Engineer: The target is RuvA, a Holliday junction branch migration complex subunit from Petrotoga mobilis: MIRKINATIEDFEDEKVLIKIGVLTLEAYPSLNVIRYFKKGDQYEFFASLEISEWNTSLYIFKDKIERDVFESLKKVSKIGPRIASKILRKTDAEEFIQMINSQDTALLSSLPGIGKKTAERLISELSNSFSAYSTGADTQSYGNNNLKEAIEALETLGFQRYEIMKVIGQLDLEDLKTEEIIKECLTRL

The starting minibinder is: SRIDEILSELAEILKEFERNPKDEKIISRLIKGFIFLLRYRKRFPKRPTRRFRRLLRRYIRVFQRIYFPHQ

Analyst: All structures and binding effects here are computed predictions, not laboratory measurements.

Engineer: Binder Y67 touches target L187, and F68 touches target G159 and F160. Y67W with F68V: keep or toss?

Analyst: Either. Predicted binding is about the same, so the starting design remains our template. The binder shifts but still reaches L187 and F160.

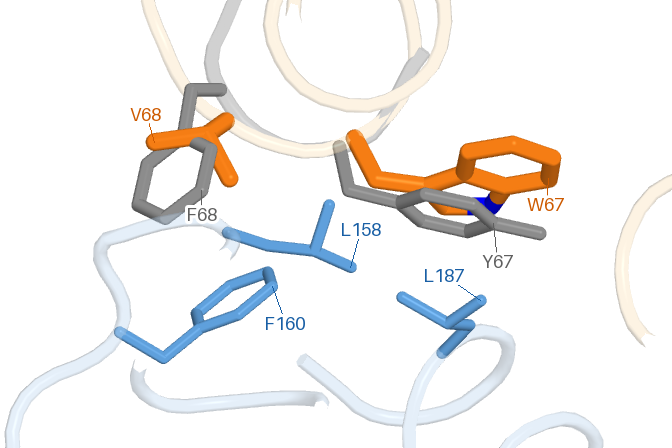
Y67W and F68V, old side chains gray and new orange, with target L158, F160 and L187 in blue. In every panel, a dashed line is a polar contact in that particular model; a bond that most other predictions lack is treated as absent in the text.

Engineer: Evaluate R39A with Q64M. R39 forms salt bridges with target D105 and E150; Q64 hydrogen-bonds to target L158's backbone.

Analyst: Predicted affinity decreases sharply, and no reliable pose emerges. Losing either polar anchor could be responsible.

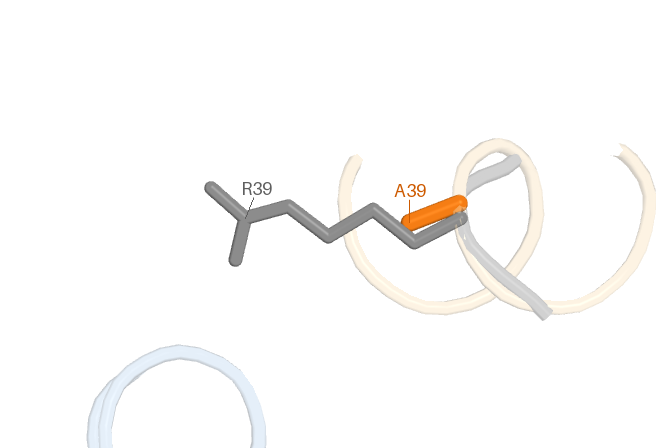
R39A, with no target residue near enough to draw.

Engineer: Is binding better with I35K and R41L? I35 sits against target T179, E180 and I183; R41 grazes target T157.

Analyst: No, it is predicted to be far worse, with uncertain placement. Burying lysine's charge beside I183 may be costly.

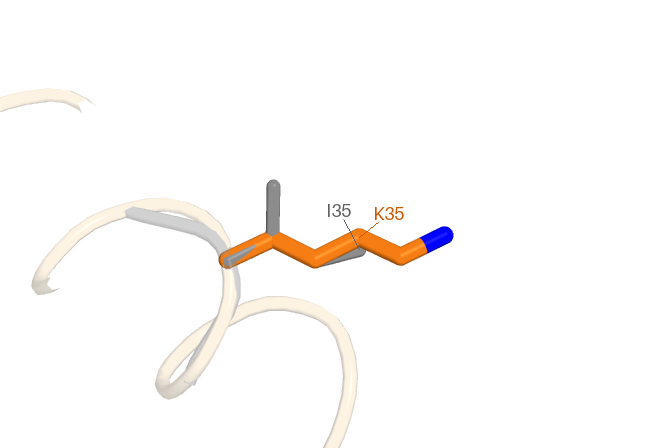
I35K, with no target residue close enough to show.

Engineer: F44 brushes target S111 and L112, while Y67 rests on target L187. Is F44M with Y67K an improvement or a regression?

Analyst: Neither; it is predicted on par. M44 reaches target E96, M100 and L112, while K67 makes no lasting contact. Gains and losses may cancel.

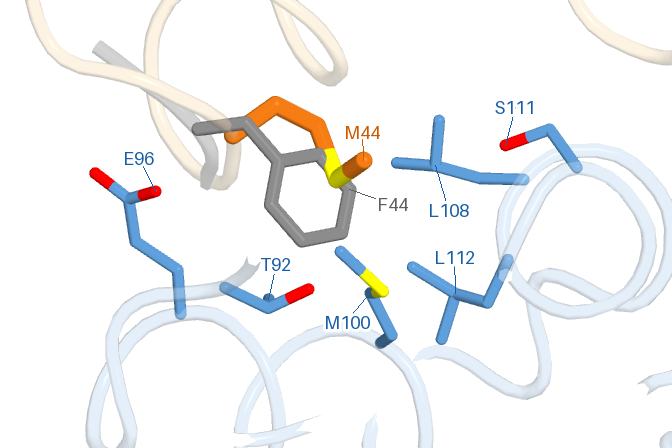
F44M near target E96, M100 and L112.

Engineer: K32 leans on target E180, and Q64 bonds to target L158. Keep or toss K32H with Q64F?

Analyst: Toss; modelled binding worsens and the pose is unclear. Phenylalanine cannot make glutamine's hydrogen bond, which may contribute.

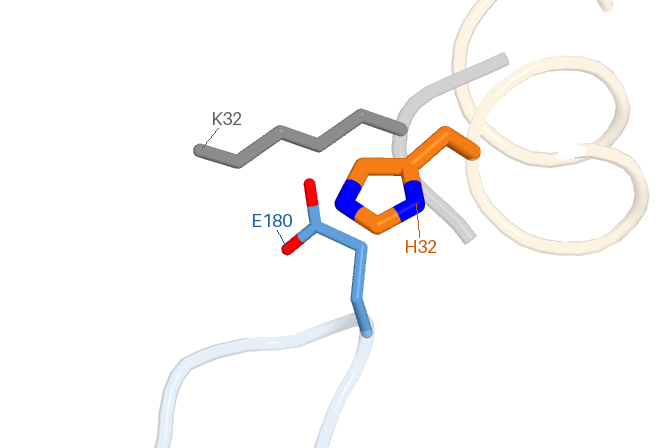
K32H beside target E180.

Engineer: Assess R43Y, F44Y and Q64L. The old residues contact target M100, skim S111 and L112, and bond to L158, respectively.

Analyst: Expected affinity decreases, without a trustworthy pose. Another nonpolar replacement for Q64 accompanies a loss, though again not in isolation.

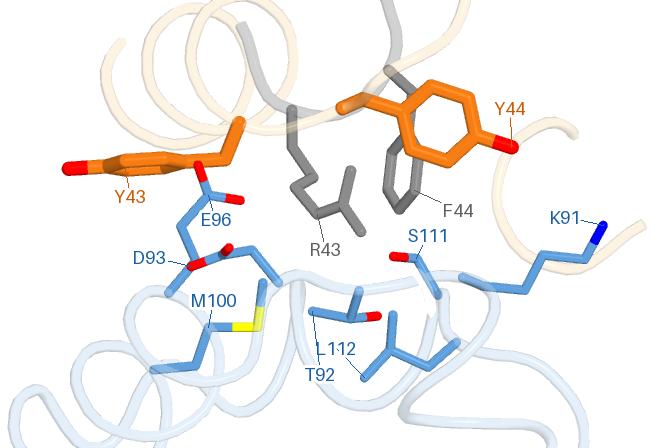
R43Y and F44Y near target M100, S111 and L112.

Engineer: Do F36W, R39Y and R43S improve binding? F36 covers target A107 and L108, R39 pairs with target D105 and E150, and R43 meets target M100.

Analyst: No, the prediction is far worse, and placement is unresolved. Removing two positive charges near acidic target residues is a plausible cause, as is tryptophan's bulk.

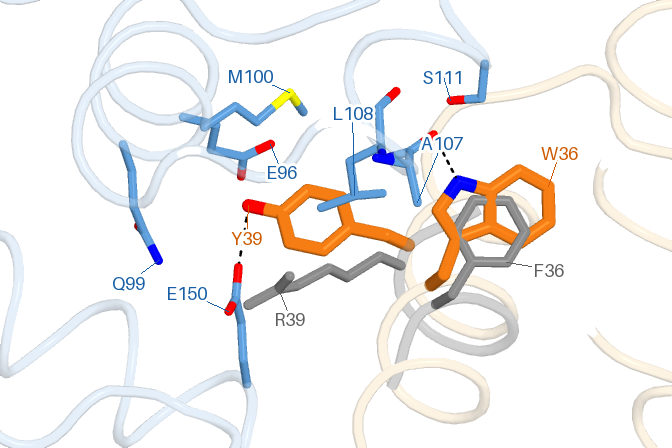
F36W and R39Y near target A107, L108 and E150.

Engineer: F34 lies against target A154, T157 and L158, and R43 against target M100. Is F34R with R43Q a gain or a regression?

Analyst: A large predicted regression, with no dependable pose. Arginine probably suits that mostly nonpolar patch poorly.

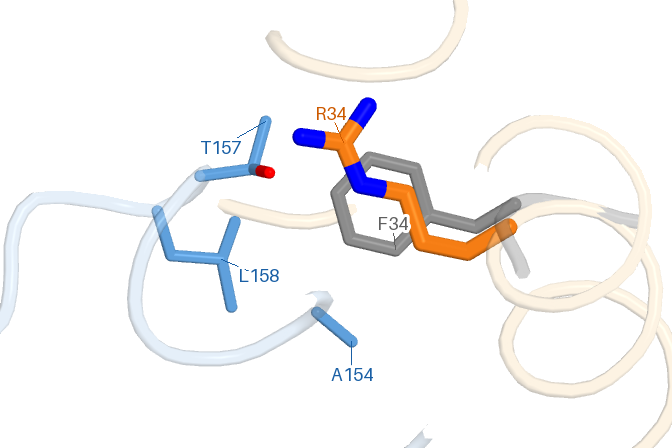
F34R with target A154, T157 and L158.

Engineer: R2 hydrogen-bonds to target S110, while binder E12 has no stable partner. R2Y with E12Q: keep or toss?

Analyst: Either; computed binding holds level, and the template stands. Y2 only grazes S110 and Q12 stays unengaged, suggesting that hydrogen bond is dispensable.

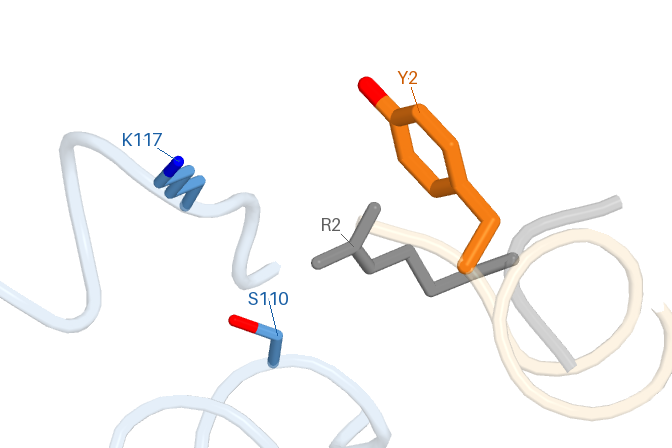
R2Y near target S110 and K117.

Engineer: Evaluate I35L with R39V. I35 nestles against target T179, E180 and I183; R39 bridges target D105 and E150.

Analyst: Predicted affinity falls, leaving the pose uncertain. Valine cannot form those salt bridges, which could explain the loss whether or not leucine fits.

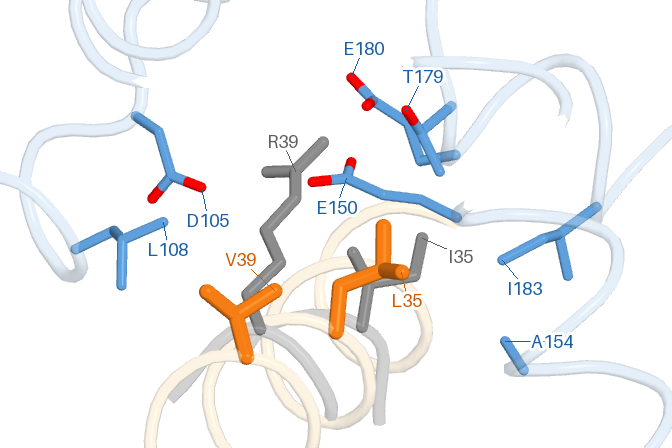
I35L and R39V among target D105, E150, T179 and I183.

Engineer: Does it bind better with F34Y and R43Q? F34 occupies the patch around target A154, and R43 touches target M100.

Analyst: No, about the same in the prediction. Y34 hydrogen-bonds to A154's backbone and retains target L158; Q43 bonds to target E96. Since R43Q also accompanies F34R, that earlier loss points to arginine at 34.

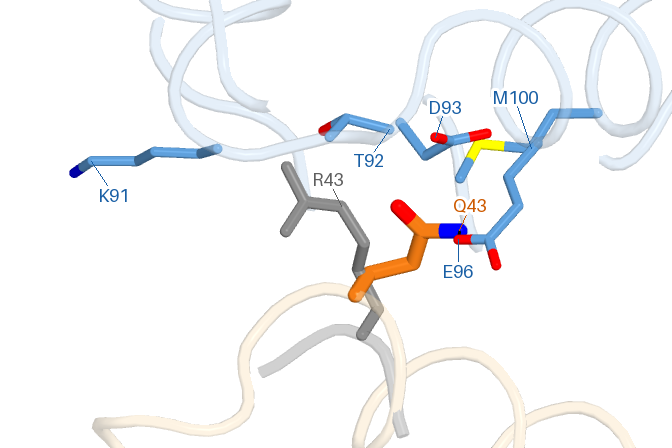
R43Q near target E96 and M100.

Engineer: Are F34W, R43S and Y67I an improvement or a regression? The old residues touch the target's A154 patch, M100 and L187, respectively.

Analyst: A predicted regression, with no clear placement. Tryptophan may be oversized here, but the three changes cannot be separated.

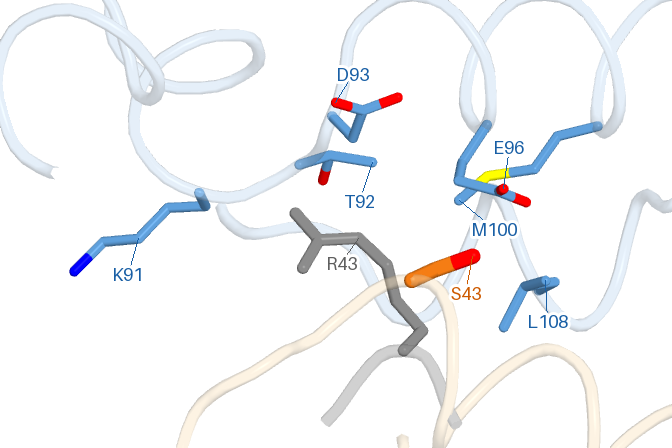
R43S near target E96, M100 and L108.

Engineer: I35 contacts target T179, E180 and I183; L38 contacts target A154. Keep or toss I35R with L38Q?

Analyst: Toss; predicted binding weakens and the pose is unreliable. As with I35K, polar groups may be intruding on nonpolar packing.

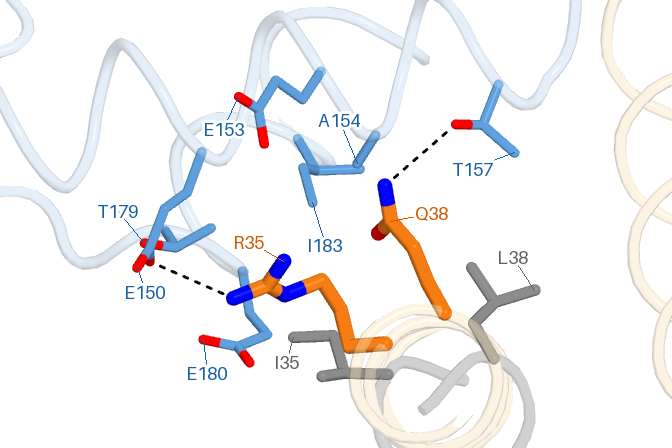
I35R and L38Q near target A154, T179, E180 and I183.

Engineer: Assess L10N with P69I. Neither old residue steadily touches the target.

Analyst: Predicted affinity increases, and this becomes the template. I69 lies on target L158, G159 and F160, taking over the latter two from binder F68. That hydrophobic contact may help, though N10, still unengaged, could act indirectly.

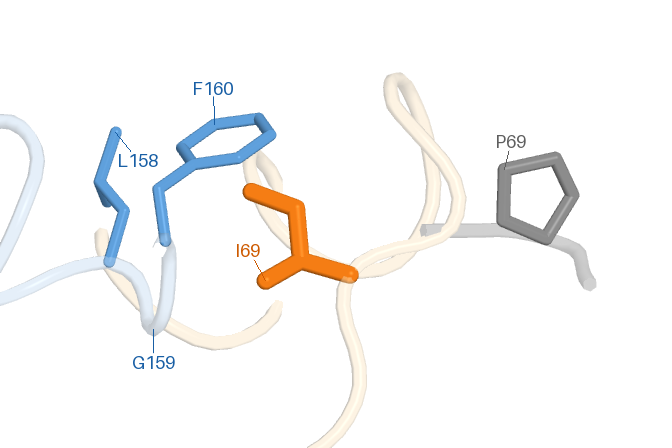
P69I with target L158, G159 and F160.

Engineer: Is binding better with S28D, K32A and I35V? S28 hydrogen-bonds to target K184, K32 meets target E180, and I35 touches target T179, E180 and I183.

Analyst: Yes, it is predicted better, and all three join the template. D28 forms a salt bridge with K184, A32 only brushes E180, and V35 retains T179 and E180. The charge pair plausibly helps, but its share is unknown.

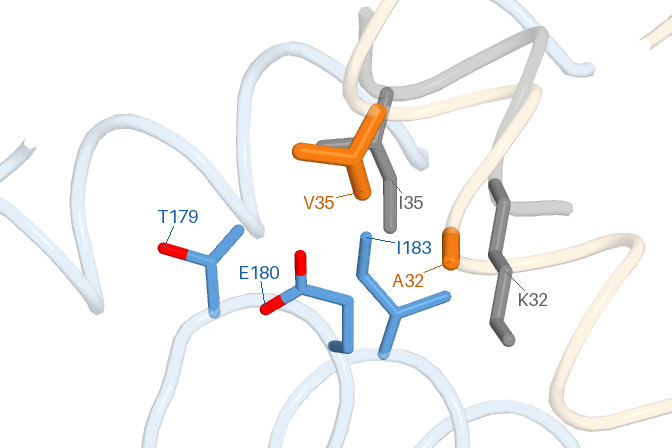
I35V and K32A near target T179, E180 and I183.

Engineer: R2 now rests on target S110, and F44 on target K91 and L112. Is R2Y with F44Y an improvement or a regression?

Analyst: Neither, by prediction, so the template stays. Y2 reaches target K91, L112 and P113, and Y44 hydrogen-bonds to target K91 and T92. Binder E24 loses a salt bridge to target K184, perhaps offsetting those gains.

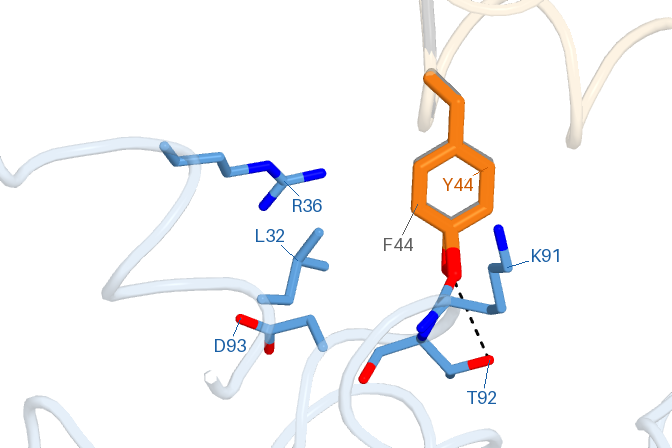
F44Y near target K91, T92 and D93.

Engineer: Binder I13 has no steady target contact; F63 touches target L158 and L187. I13T with F63L: keep or toss?

Analyst: Keep; modelled binding improves, and both enter the template. T13 remains unengaged and L63 retains only L158. The contacts don't explain this gain.

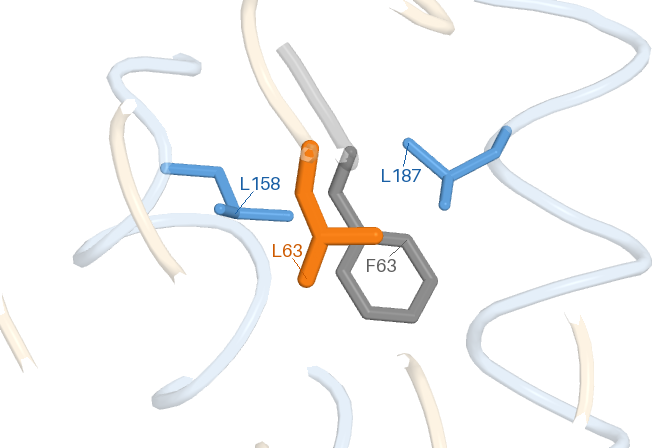
F63L with target L158 and L187.

Engineer: Evaluate A32K with F68K. A32 skims target E180, and F68 no longer has a lasting contact.

Analyst: No discernible effect on predicted affinity, so neither is adopted. The pose shifts and K32 regains E180, suggesting this contact matters little.

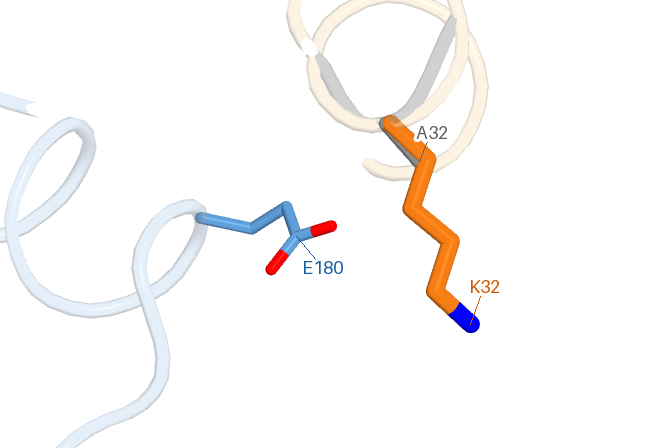
A32K beside target E180.

Engineer: Does this newer template bind better with R2Y and F44Y? R2 touches target S110, and F44 target L112.

Analyst: No, the prediction is again about level. The binder shifts and neither tyrosine holds a contact, so their earlier interactions seem to depend on the pose.

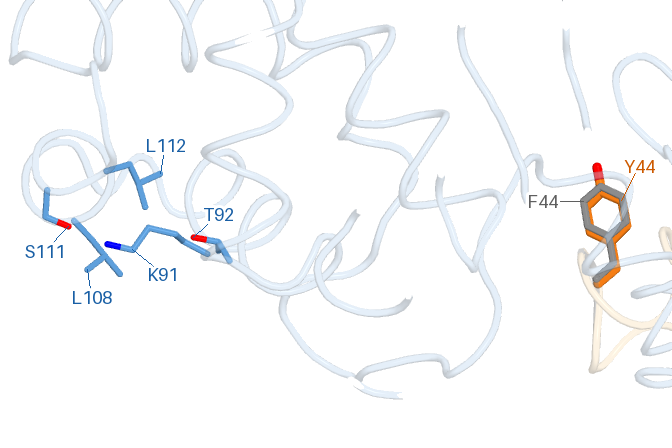
F44Y near target K91, T92 and L112.

Engineer: Which design is best overall?

Analyst: The one carrying L10N, I13T, S28D, K32A, I35V, F63L and P69I. Its interface is confidently modelled, and it is predicted to bind far better than the start: SRIDEILSENAETLKEFERNPKDEKIIDRLIAGFVFLLRYRKRFPKRPTRRFRRLLRRYIRVLQRIYFIHQ

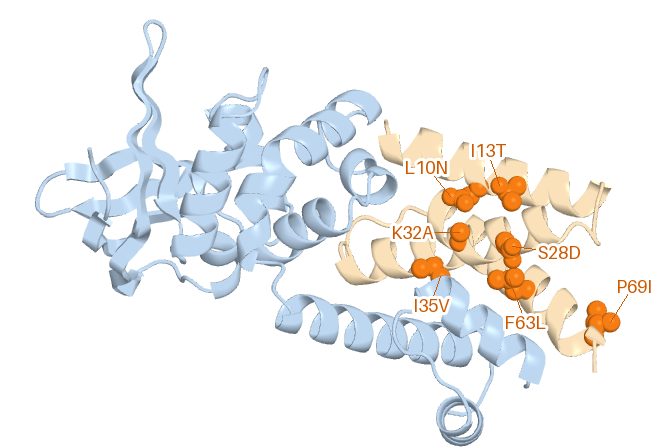
The final complex, target pale blue and binder pale orange, with changed side chains as orange spheres.

Engineer: What does this target want from a binder?

Analyst: The predictions favor a nonpolar face on the binder's second helix: I31 and V35 around target E180, F36 on target A107 and L108, and F34 and L38 around target A154. Tyrosine also appears tolerated at 34. From the third helix, I60, L63 and Y67 cover target T157, L158 and L187, and isoleucine at 69 accompanies a gain.

They also favor matched polar partners: binder D28, R39 and K42 with target K184, E150 and E153, respectively, and binder Q64 with target L158's backbone. They argue against positive charge at 34 or 35 and against replacing R39 or Q64, although that evidence comes from combined changes. Extra contacts from binder positions 2 and 44 bring no clear predicted benefit.